# Side-chain swaps in a minibinder against PilT

A phenylalanine on a helix of the target, the twitching motility protein PilT from the Terrabacteria group, marked the site of this study. The first and third helices of an 87-residue minibinder met over its ring, close to a cluster of target arginines. All structures and outcomes were computed, and none came from an assay.

Target sequence: MWARHAATLALRVVPVVPAAVVAQAWRGGRRQARLARFLTGCNIDALDEHQARSAGELLARAGTTDVVDACVVEGALRRRDLVVSSDIDDLSQLAAAVNRRLEIARP

Starting binder: SAKDEAELMMLLYFLLMLLAAVYRRADNKKAGRNPGPGGGAGPNFKPKKILKILRKEYKRIKSKLSKDDRELVQDMLDEIQDVIDAN

Computed backbone of the complex, before any changes:
């Protein structure tokens, strides 16, 4: 699983990171200086109004409350991306609420 | 090589997602919020198990990484561990 997903990513592009994930992980201290450099090499998927409304509709359809998960799912469905996540059940539930499937890589 | 870089990028992406998830769990605990269905970081979220898997993957590729990349990975592993230990 791991090696297969890594090979797939090697053929593609710069990782896409939803902006909401950055907000959840970023704290700004000196311990994150190297993380900052990593993020400059990522494609940060900004949260615009259309995306935000779509994420909100996912939450409503699924009956769930986690905005960051909804942003991750919204972006993955829009881009038809492989999602890398440690929280597969929540993401699958959101996608199922709109009759869509996600490809999720897990450690 | 391209394969080595891809393995590093995958590891770093998993670490970033785990860091975000452990901060979310910590924030929910401070707020007294119970994890519900679809509430994120629910009862099946096992950050210690996930971190162990990611440490094993790091050990497998570590010798292929630059010093700077190893320091980045170690910084992230340490921060995740600290958030878990504090909560």

Each mutant was compared with the parent, meaning the best design up to that point. All swaps were in the binder, and residues of PilT are marked as the target's.

## M10→L, F14→I, P37→Y and G40→H

In the first helix, M10 touched target H5 and L9, and F14 lay against target V84, A105, R106 and P107. In the loop, P37 grazed the target, and the G40 backbone hydrogen-bonded to target D90. Predicted target engagement was comparable to that of the parent, which was kept.

L10 and I14 both reached target W2, and H40 bonded to target D69. However, I14 gave up target A105 and R106, and binder Y13 lost its bond to the target V16 backbone. Gains and losses may have cancelled.

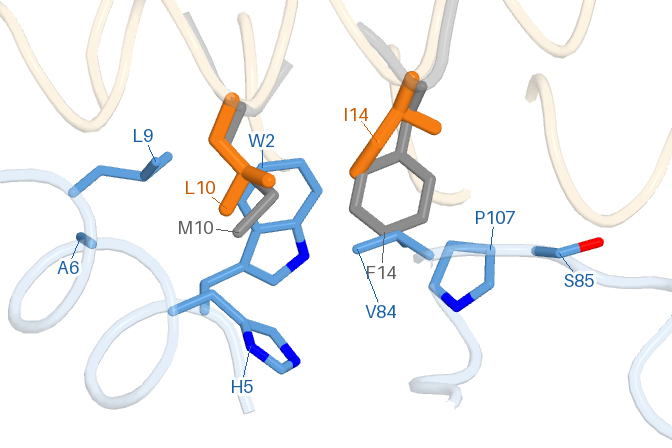
F14→I and M10→L near target W2, L9, V84 and P107, with old side chains gray, new ones orange and target residues blue. Each close-up shows one of several predicted models, with close polar atoms joined by dashes; the text follows the consensus of the predictions, so the two can differ.

## Y13→K, G39→Y, R60→Q and L72→M

Besides its backbone bond, Y13 contacted target V17 and V84, while L72 rested on target R34 and F38. G39 and R60 had little or no contact. The mutant was predicted to bind on par with the parent and was not adopted.

K13 kept the bond and formed a salt bridge with target D81, a gain perhaps offset by the like charge of nearby target R79. M72 added target R37, but binder F14 lost target A105 through P107.

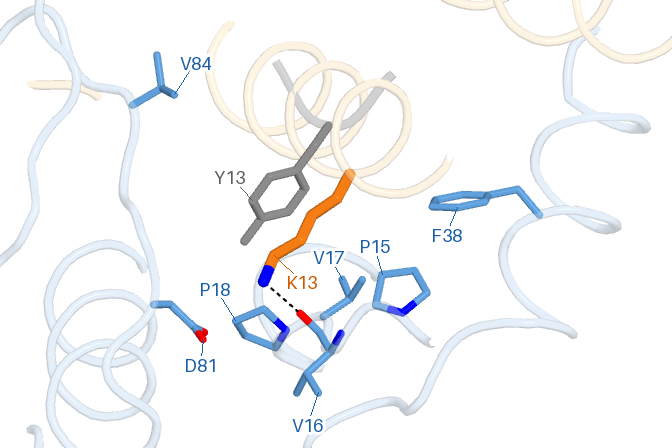
Y13→K beside target P15, V16, V17 and D81.

## R24→A, N44→P and L72→I

R24 touched target Q24 and formed salt bridges with target D66, D69 and D87. N44 brushed target D89, and L72 met target R34 and F38. Here the swaps kept predicted binding steady, and the parent stayed.

A24 retained only target Q24, and I72 only target R34. The binder shifted, bringing its F14 against target L94 and A95. Either the salt bridges contributed little or the new pose compensated for them.

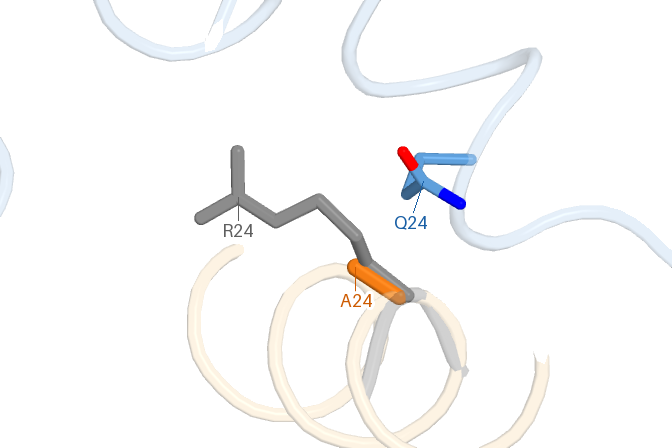
R24→A beside target Q24, with the old binder laid onto the new pose.

## F14→V, L19→Y, Y23→S and L72→N

F14 lay against target V84 and the target's C-terminus, L19 touched target A25, Y23 spanned target A25 and R27, and L72 met target R34 and F38. In the predictions, this mutant looked like a large step backward.

V14 lost target A105 and R106, Y19 stayed on target A25, and S23 reached only target Q24. N72 bonded to the target R34 backbone but left target F38. Reduced nonpolar coverage was a plausible cause, though no single swap could be blamed.

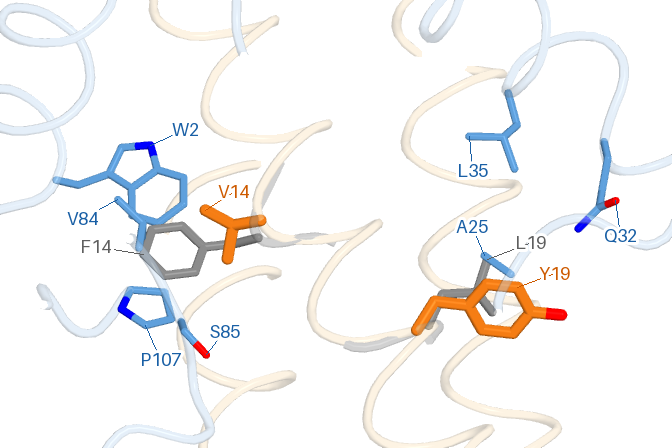
F14→V and L19→Y with target W2, A25, L35, V84 and P107.

## L11→F, L19→Y and E57→T

Of these residues, only L19 had a steady partner, target A25. Predicted engagement was greatly reduced relative to the parent.

The mutant could not be placed reliably, so its contacts offered no explanation. Tyrosine at position 19 had now appeared in two large losses, suggesting that the space by target A25 suited leucine better than a bulky ring.

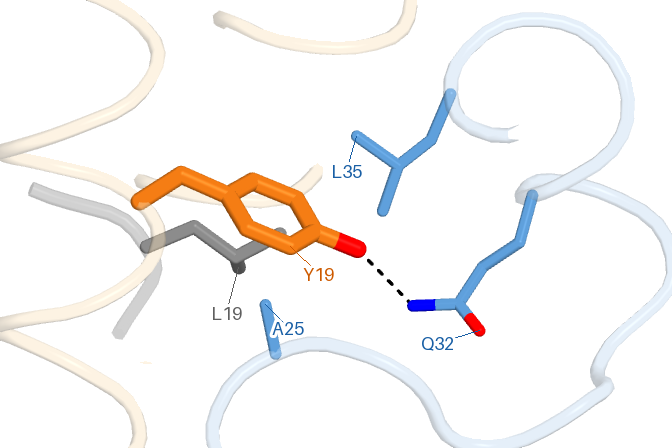
L19→Y near target A25, Q32 and L35.

## D27→G, E57→D and L72→I

D27 skimmed target R27, E57 had no lasting contact, and L72 lay on target R34 and F38. The mutant was predicted to be a poorer binder than the parent.

I72 again lost target F38, and the pose again shifted, separating binder M10 from target L9 and binder Y13 from target V16 and V84. Because L72→I had been tolerated in other company, glycine may have contributed by loosening the first helix.

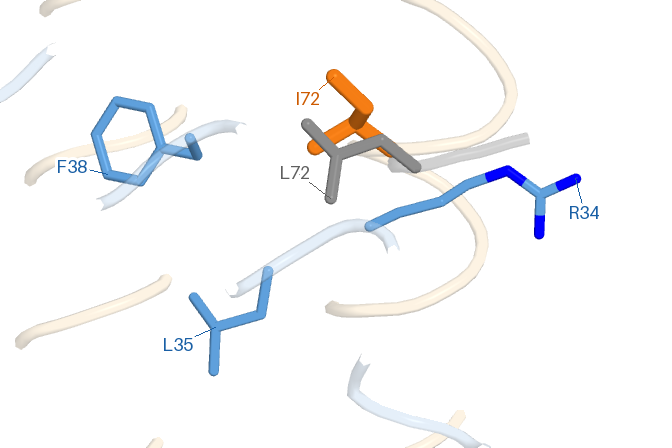
L72→I beside target R34, L35 and F38.

## F14→Y, L18→N, A41→E and R60→Y

F14 occupied the patch around target V84 and P107, L18 grazed target S86, and the A41 backbone bonded to target D87. R60 had no steady partner. Here the swaps lowered predicted binding.

Y14 gained a hydrogen bond to the target S86 backbone, while the other new residues made no stable contact. The bonds from binder positions 13 and 41 disappeared, which may have outweighed that gain.

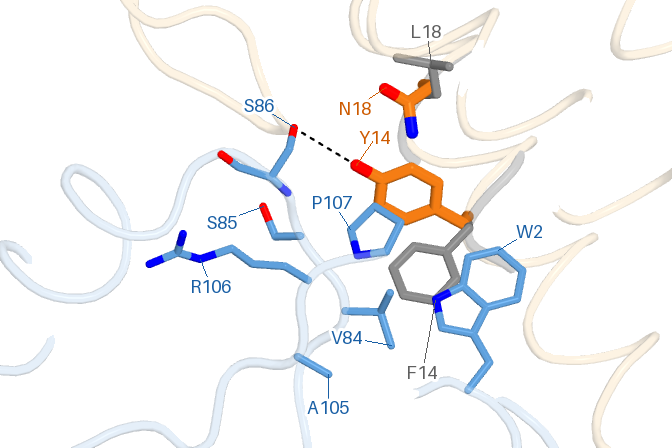
F14→Y and L18→N near target W2, V84, S86 and P107.

## L16→I, M17→L, Y23→F and E79→K

L16 and M17 both touched target V21, with L16 also reaching target V17. Y23 covered target A25 and R27, and E79 lay against target R31 while hydrogen-bonding to target Q32. As modelled, the mutant looked like a major setback.

No dependable pose emerged. Lysine beside target R31 would be expected to cause repulsion, although the conservative swaps could also have spoiled the fit of the first helix.

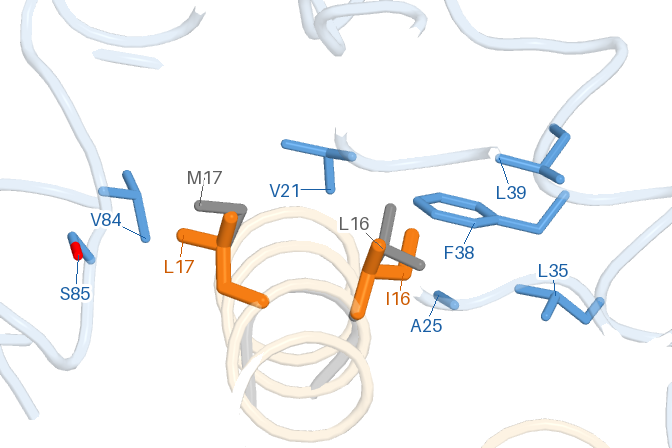
L16→I and M17→L near target V21, L35, F38 and V84, with the mutant laid onto the parent's pose.

## L18→Y, R24→N, D75→E and E79→L

L18 had marginal contact with target S86, and R24 paired with the target's aspartates. D75 formed a salt bridge with target R34, and E79 bonded to target Q32. Computed engagement fell far below that of the parent.

N24 made hydrogen bonds to target Q24 and D66, E75 kept its bridge, and Y18 found no steady partner. L79 touched target R31 but lost target Q32. Since alanine had been tolerated at position 24, the lost glutamate or the added bulk at position 18 seemed likelier causes than the missing bridges.

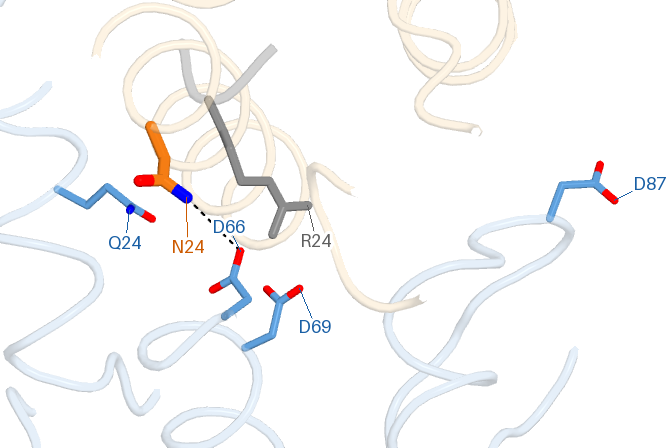
R24→N among target Q24, D66, D69 and D87.

## A2→I, L18→R, E71→D and E79→R

A2 and L18 sat at the fringe of the interface. E71 formed a salt bridge with target R34, and E79 contacted target R31 and Q32. The mutant was predicted to be a much poorer binder than the parent.

Its position on the target was uncertain. A positive charge near target R31 was again a possible cause, but the other swaps could not be excluded.

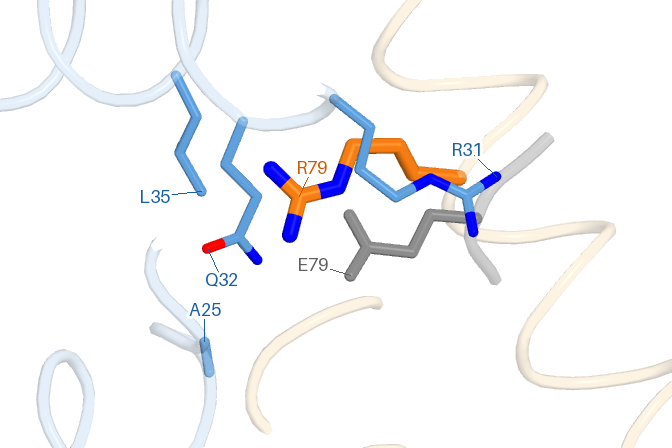
E79→R near target R31, Q32 and L35, with the mutant laid onto the parent's pose.

## M10→L, F14→H and D68→E

M10 contacted target H5 and L9, F14 lay against target V84 and A105 through P107, and D68 scarcely reached target R34. Here the swaps raised predicted binding, and the mutant became the parent.

L10 touched target L9 and V84, while H14 fitted against target V84, S85, R106 and P107. E68 formed a salt bridge with target R37, probably helped by the extra reach of glutamate. That bridge and a compact polar ring at position 14 may both have contributed.

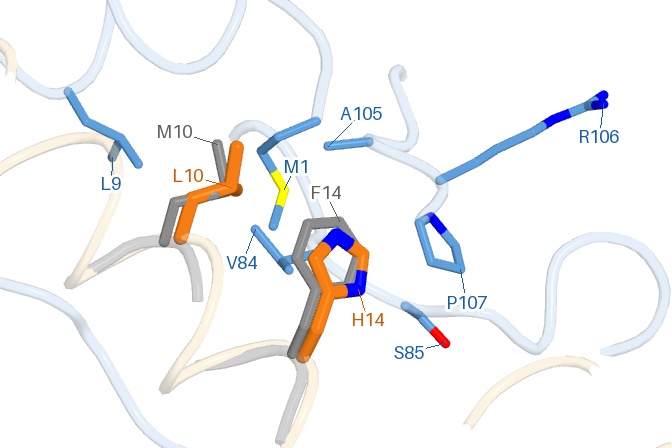
F14→H and M10→L with target L9, V84, S85, R106 and P107.

## K46→R, I50→K and E71→L

K46 had no stable contact, I50 leaned on target S86, and E71 paired with target R34. In the predictions, this mutant looked like a step backward from the new parent.

K50 bonded to the target S86 backbone. L71 stayed against target R34, which gained a salt bridge from binder E68, but binder A6 lost target A6 and A10. The contacts did not clearly explain the decline, though a charged residue may have suited position 50 less well than isoleucine.

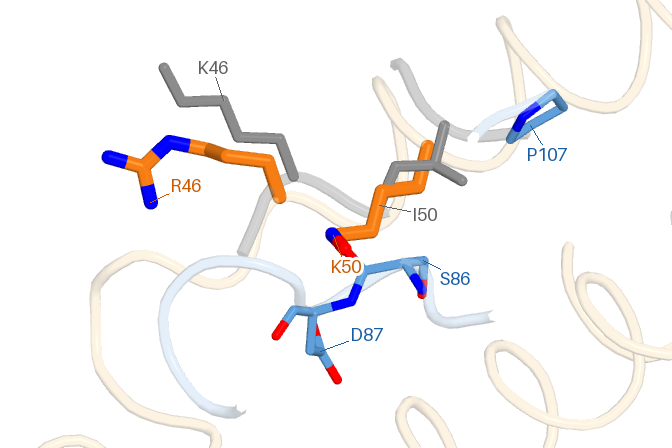
I50→K and K46→R near target S86, D87 and P107.

## H14→G, R24→F and L72→F

H14 filled the patch between target V84 and P107, R24 bridged to target D66, and L72 touched target R34 and F38. Predicted engagement was sharply reduced relative to the parent.

G14 only grazed target P107, and F24 kept target Q24 without the bridge, although F72 added target L35. Glycine probably left the patch unfilled and may also have destabilized the helix.

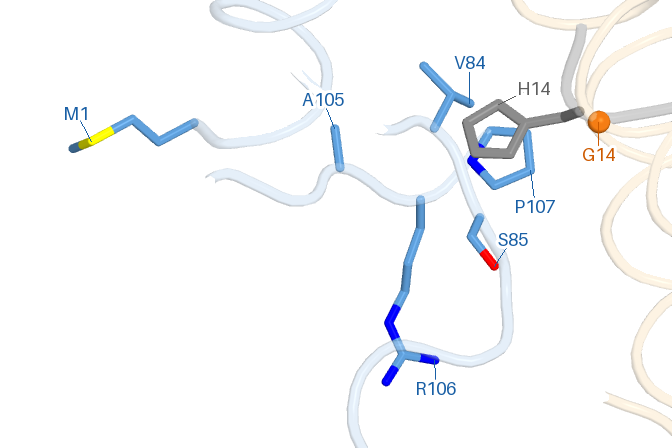
H14→G beside target V84, S85, R106 and P107.

## L12→W, Y23→E and E71→D

L12 rested on target F38, Y23 on target A25 and R27, and E71 paired with target R34. The mutant was predicted to bind far more weakly than the parent.

No reliable complex was obtained. Tryptophan may have crowded target F38, glutamate may have covered target A25 poorly, or the shorter aspartate may have fitted badly beside target R34.

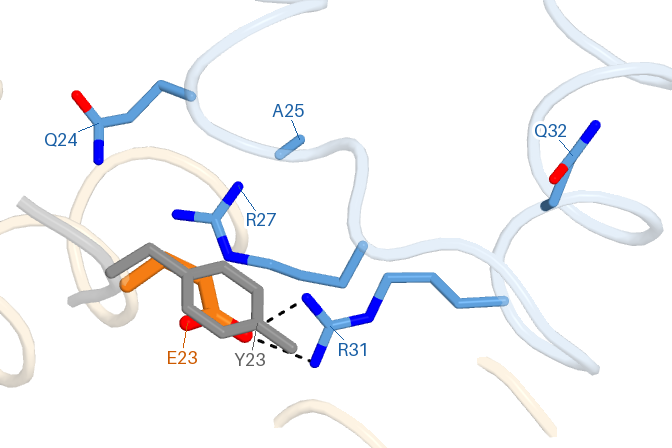
Y23→E near target Q24, A25 and R27.

## Y13→L, K46→R, R70→Q and E71→L

Y13 touched target P15 through V17 and V84, and bonded to the target V16 backbone. E71 bridged to target R34, while K46 and R70 had no steady partners. Here the swaps raised predicted binding, and all were carried into the new parent.

L13 gave up the hydrogen bond and settled among target P15, F38 and V84, and binder H14 gained a bond to the target A105 backbone. L71 remained against target R34. Because K46→R and E71→L had also appeared in a losing mutant, leucine's fit in this nonpolar patch was a plausible explanation, though it was not isolated from R70→Q.

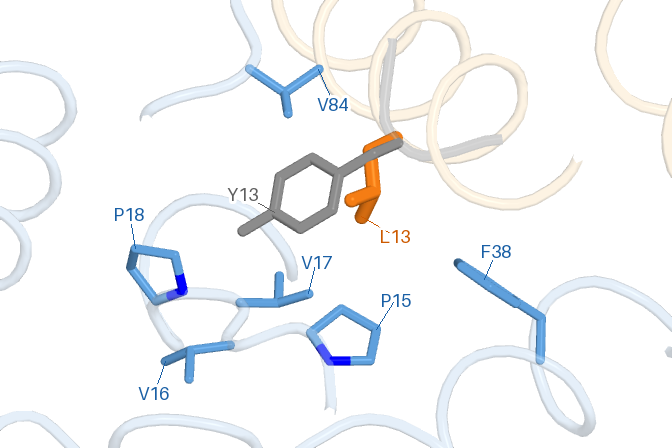
Y13→L among target P15, V16, F38 and V84.

## L13→Y, H14→F, M17→Q and L71→E

L13 contacted target P15, F38 and V84, and H14 bonded to target A105. M17 touched target V21, and L71 lay along target R34. As modelled, the mutant looked like a large step backward, and the parent was kept.

Y13 and E71 recovered their original polar contacts, but Y13 missed target F38 and F14 could not form histidine's hydrogen bond. Q17 only brushed target V21 and V84. The other swaps restored starting residues, so a polar side chain facing these valines may have compounded the loss of earlier gains.

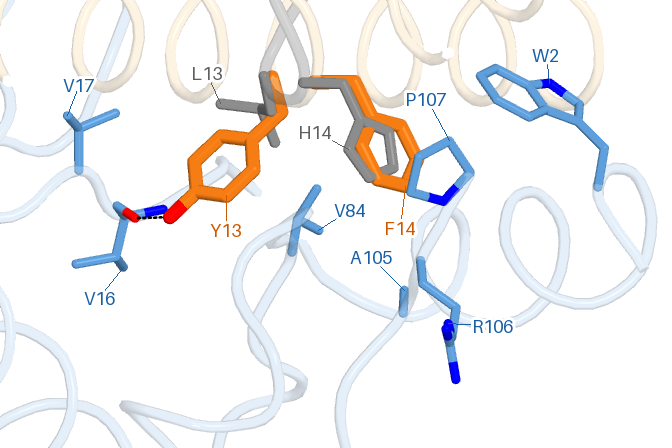
H14→F and L13→Y with target W2, V16, V84, A105 and P107.

## The design with M10→L, Y13→L, F14→H, K46→R, D68→E, R70→Q and E71→L

The best design carried these seven swaps. It was predicted to bind far better than the starting binder, and its interface was modelled with confidence.

Final binder: SAKDEAELMLLLLHLLMLLAAVYRRADNKKAGRNPGPGGGAGPNFRPKKILKILRKEYKRIKSKLSKEDQLLVQDMLDEIQDVIDAN

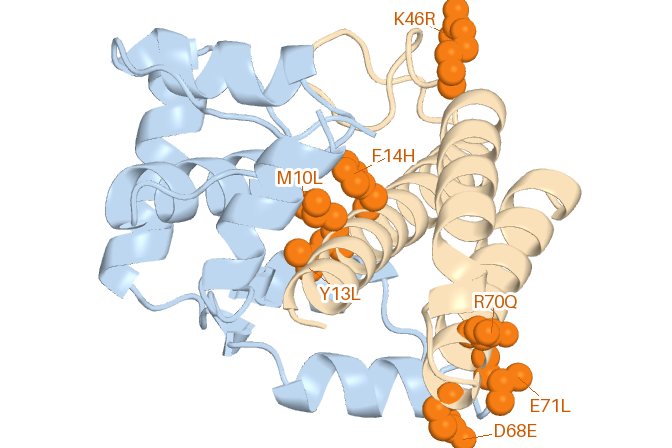
The whole final complex, with the target pale blue, the binder pale orange and side chains that differ from the start as orange spheres.

The predictions favored a largely nonpolar face on the binder's first helix. M9, L12 and L13 surrounded target F38, L10 met target W2 and L9, L16 and M17 covered target V21, and L19, A20 and Y23 enclosed target A25. Position 14 fared best with histidine, a ring able both to lie against target V84 and P107 and to hydrogen-bond to the nearby backbone.

On the third helix, the predictions favored acidic side chains facing the target's arginines: E68 and D75 toward target R34, E68 also toward target R37, and E79 and D82 toward target R31. Binder L72 and M76 added nonpolar contact with target F38 and L35, and position 71 could be leucine. Extra hydrogen bonds from the loop or second helix brought no predicted net gain.

Because swaps always came in groups, the features to avoid remained inferences. The predictions disfavored mutants that replaced binder L18, Y23 or E79, put large rings at positions 12 or 19, placed glycine in the first helix, or made position 17 polar.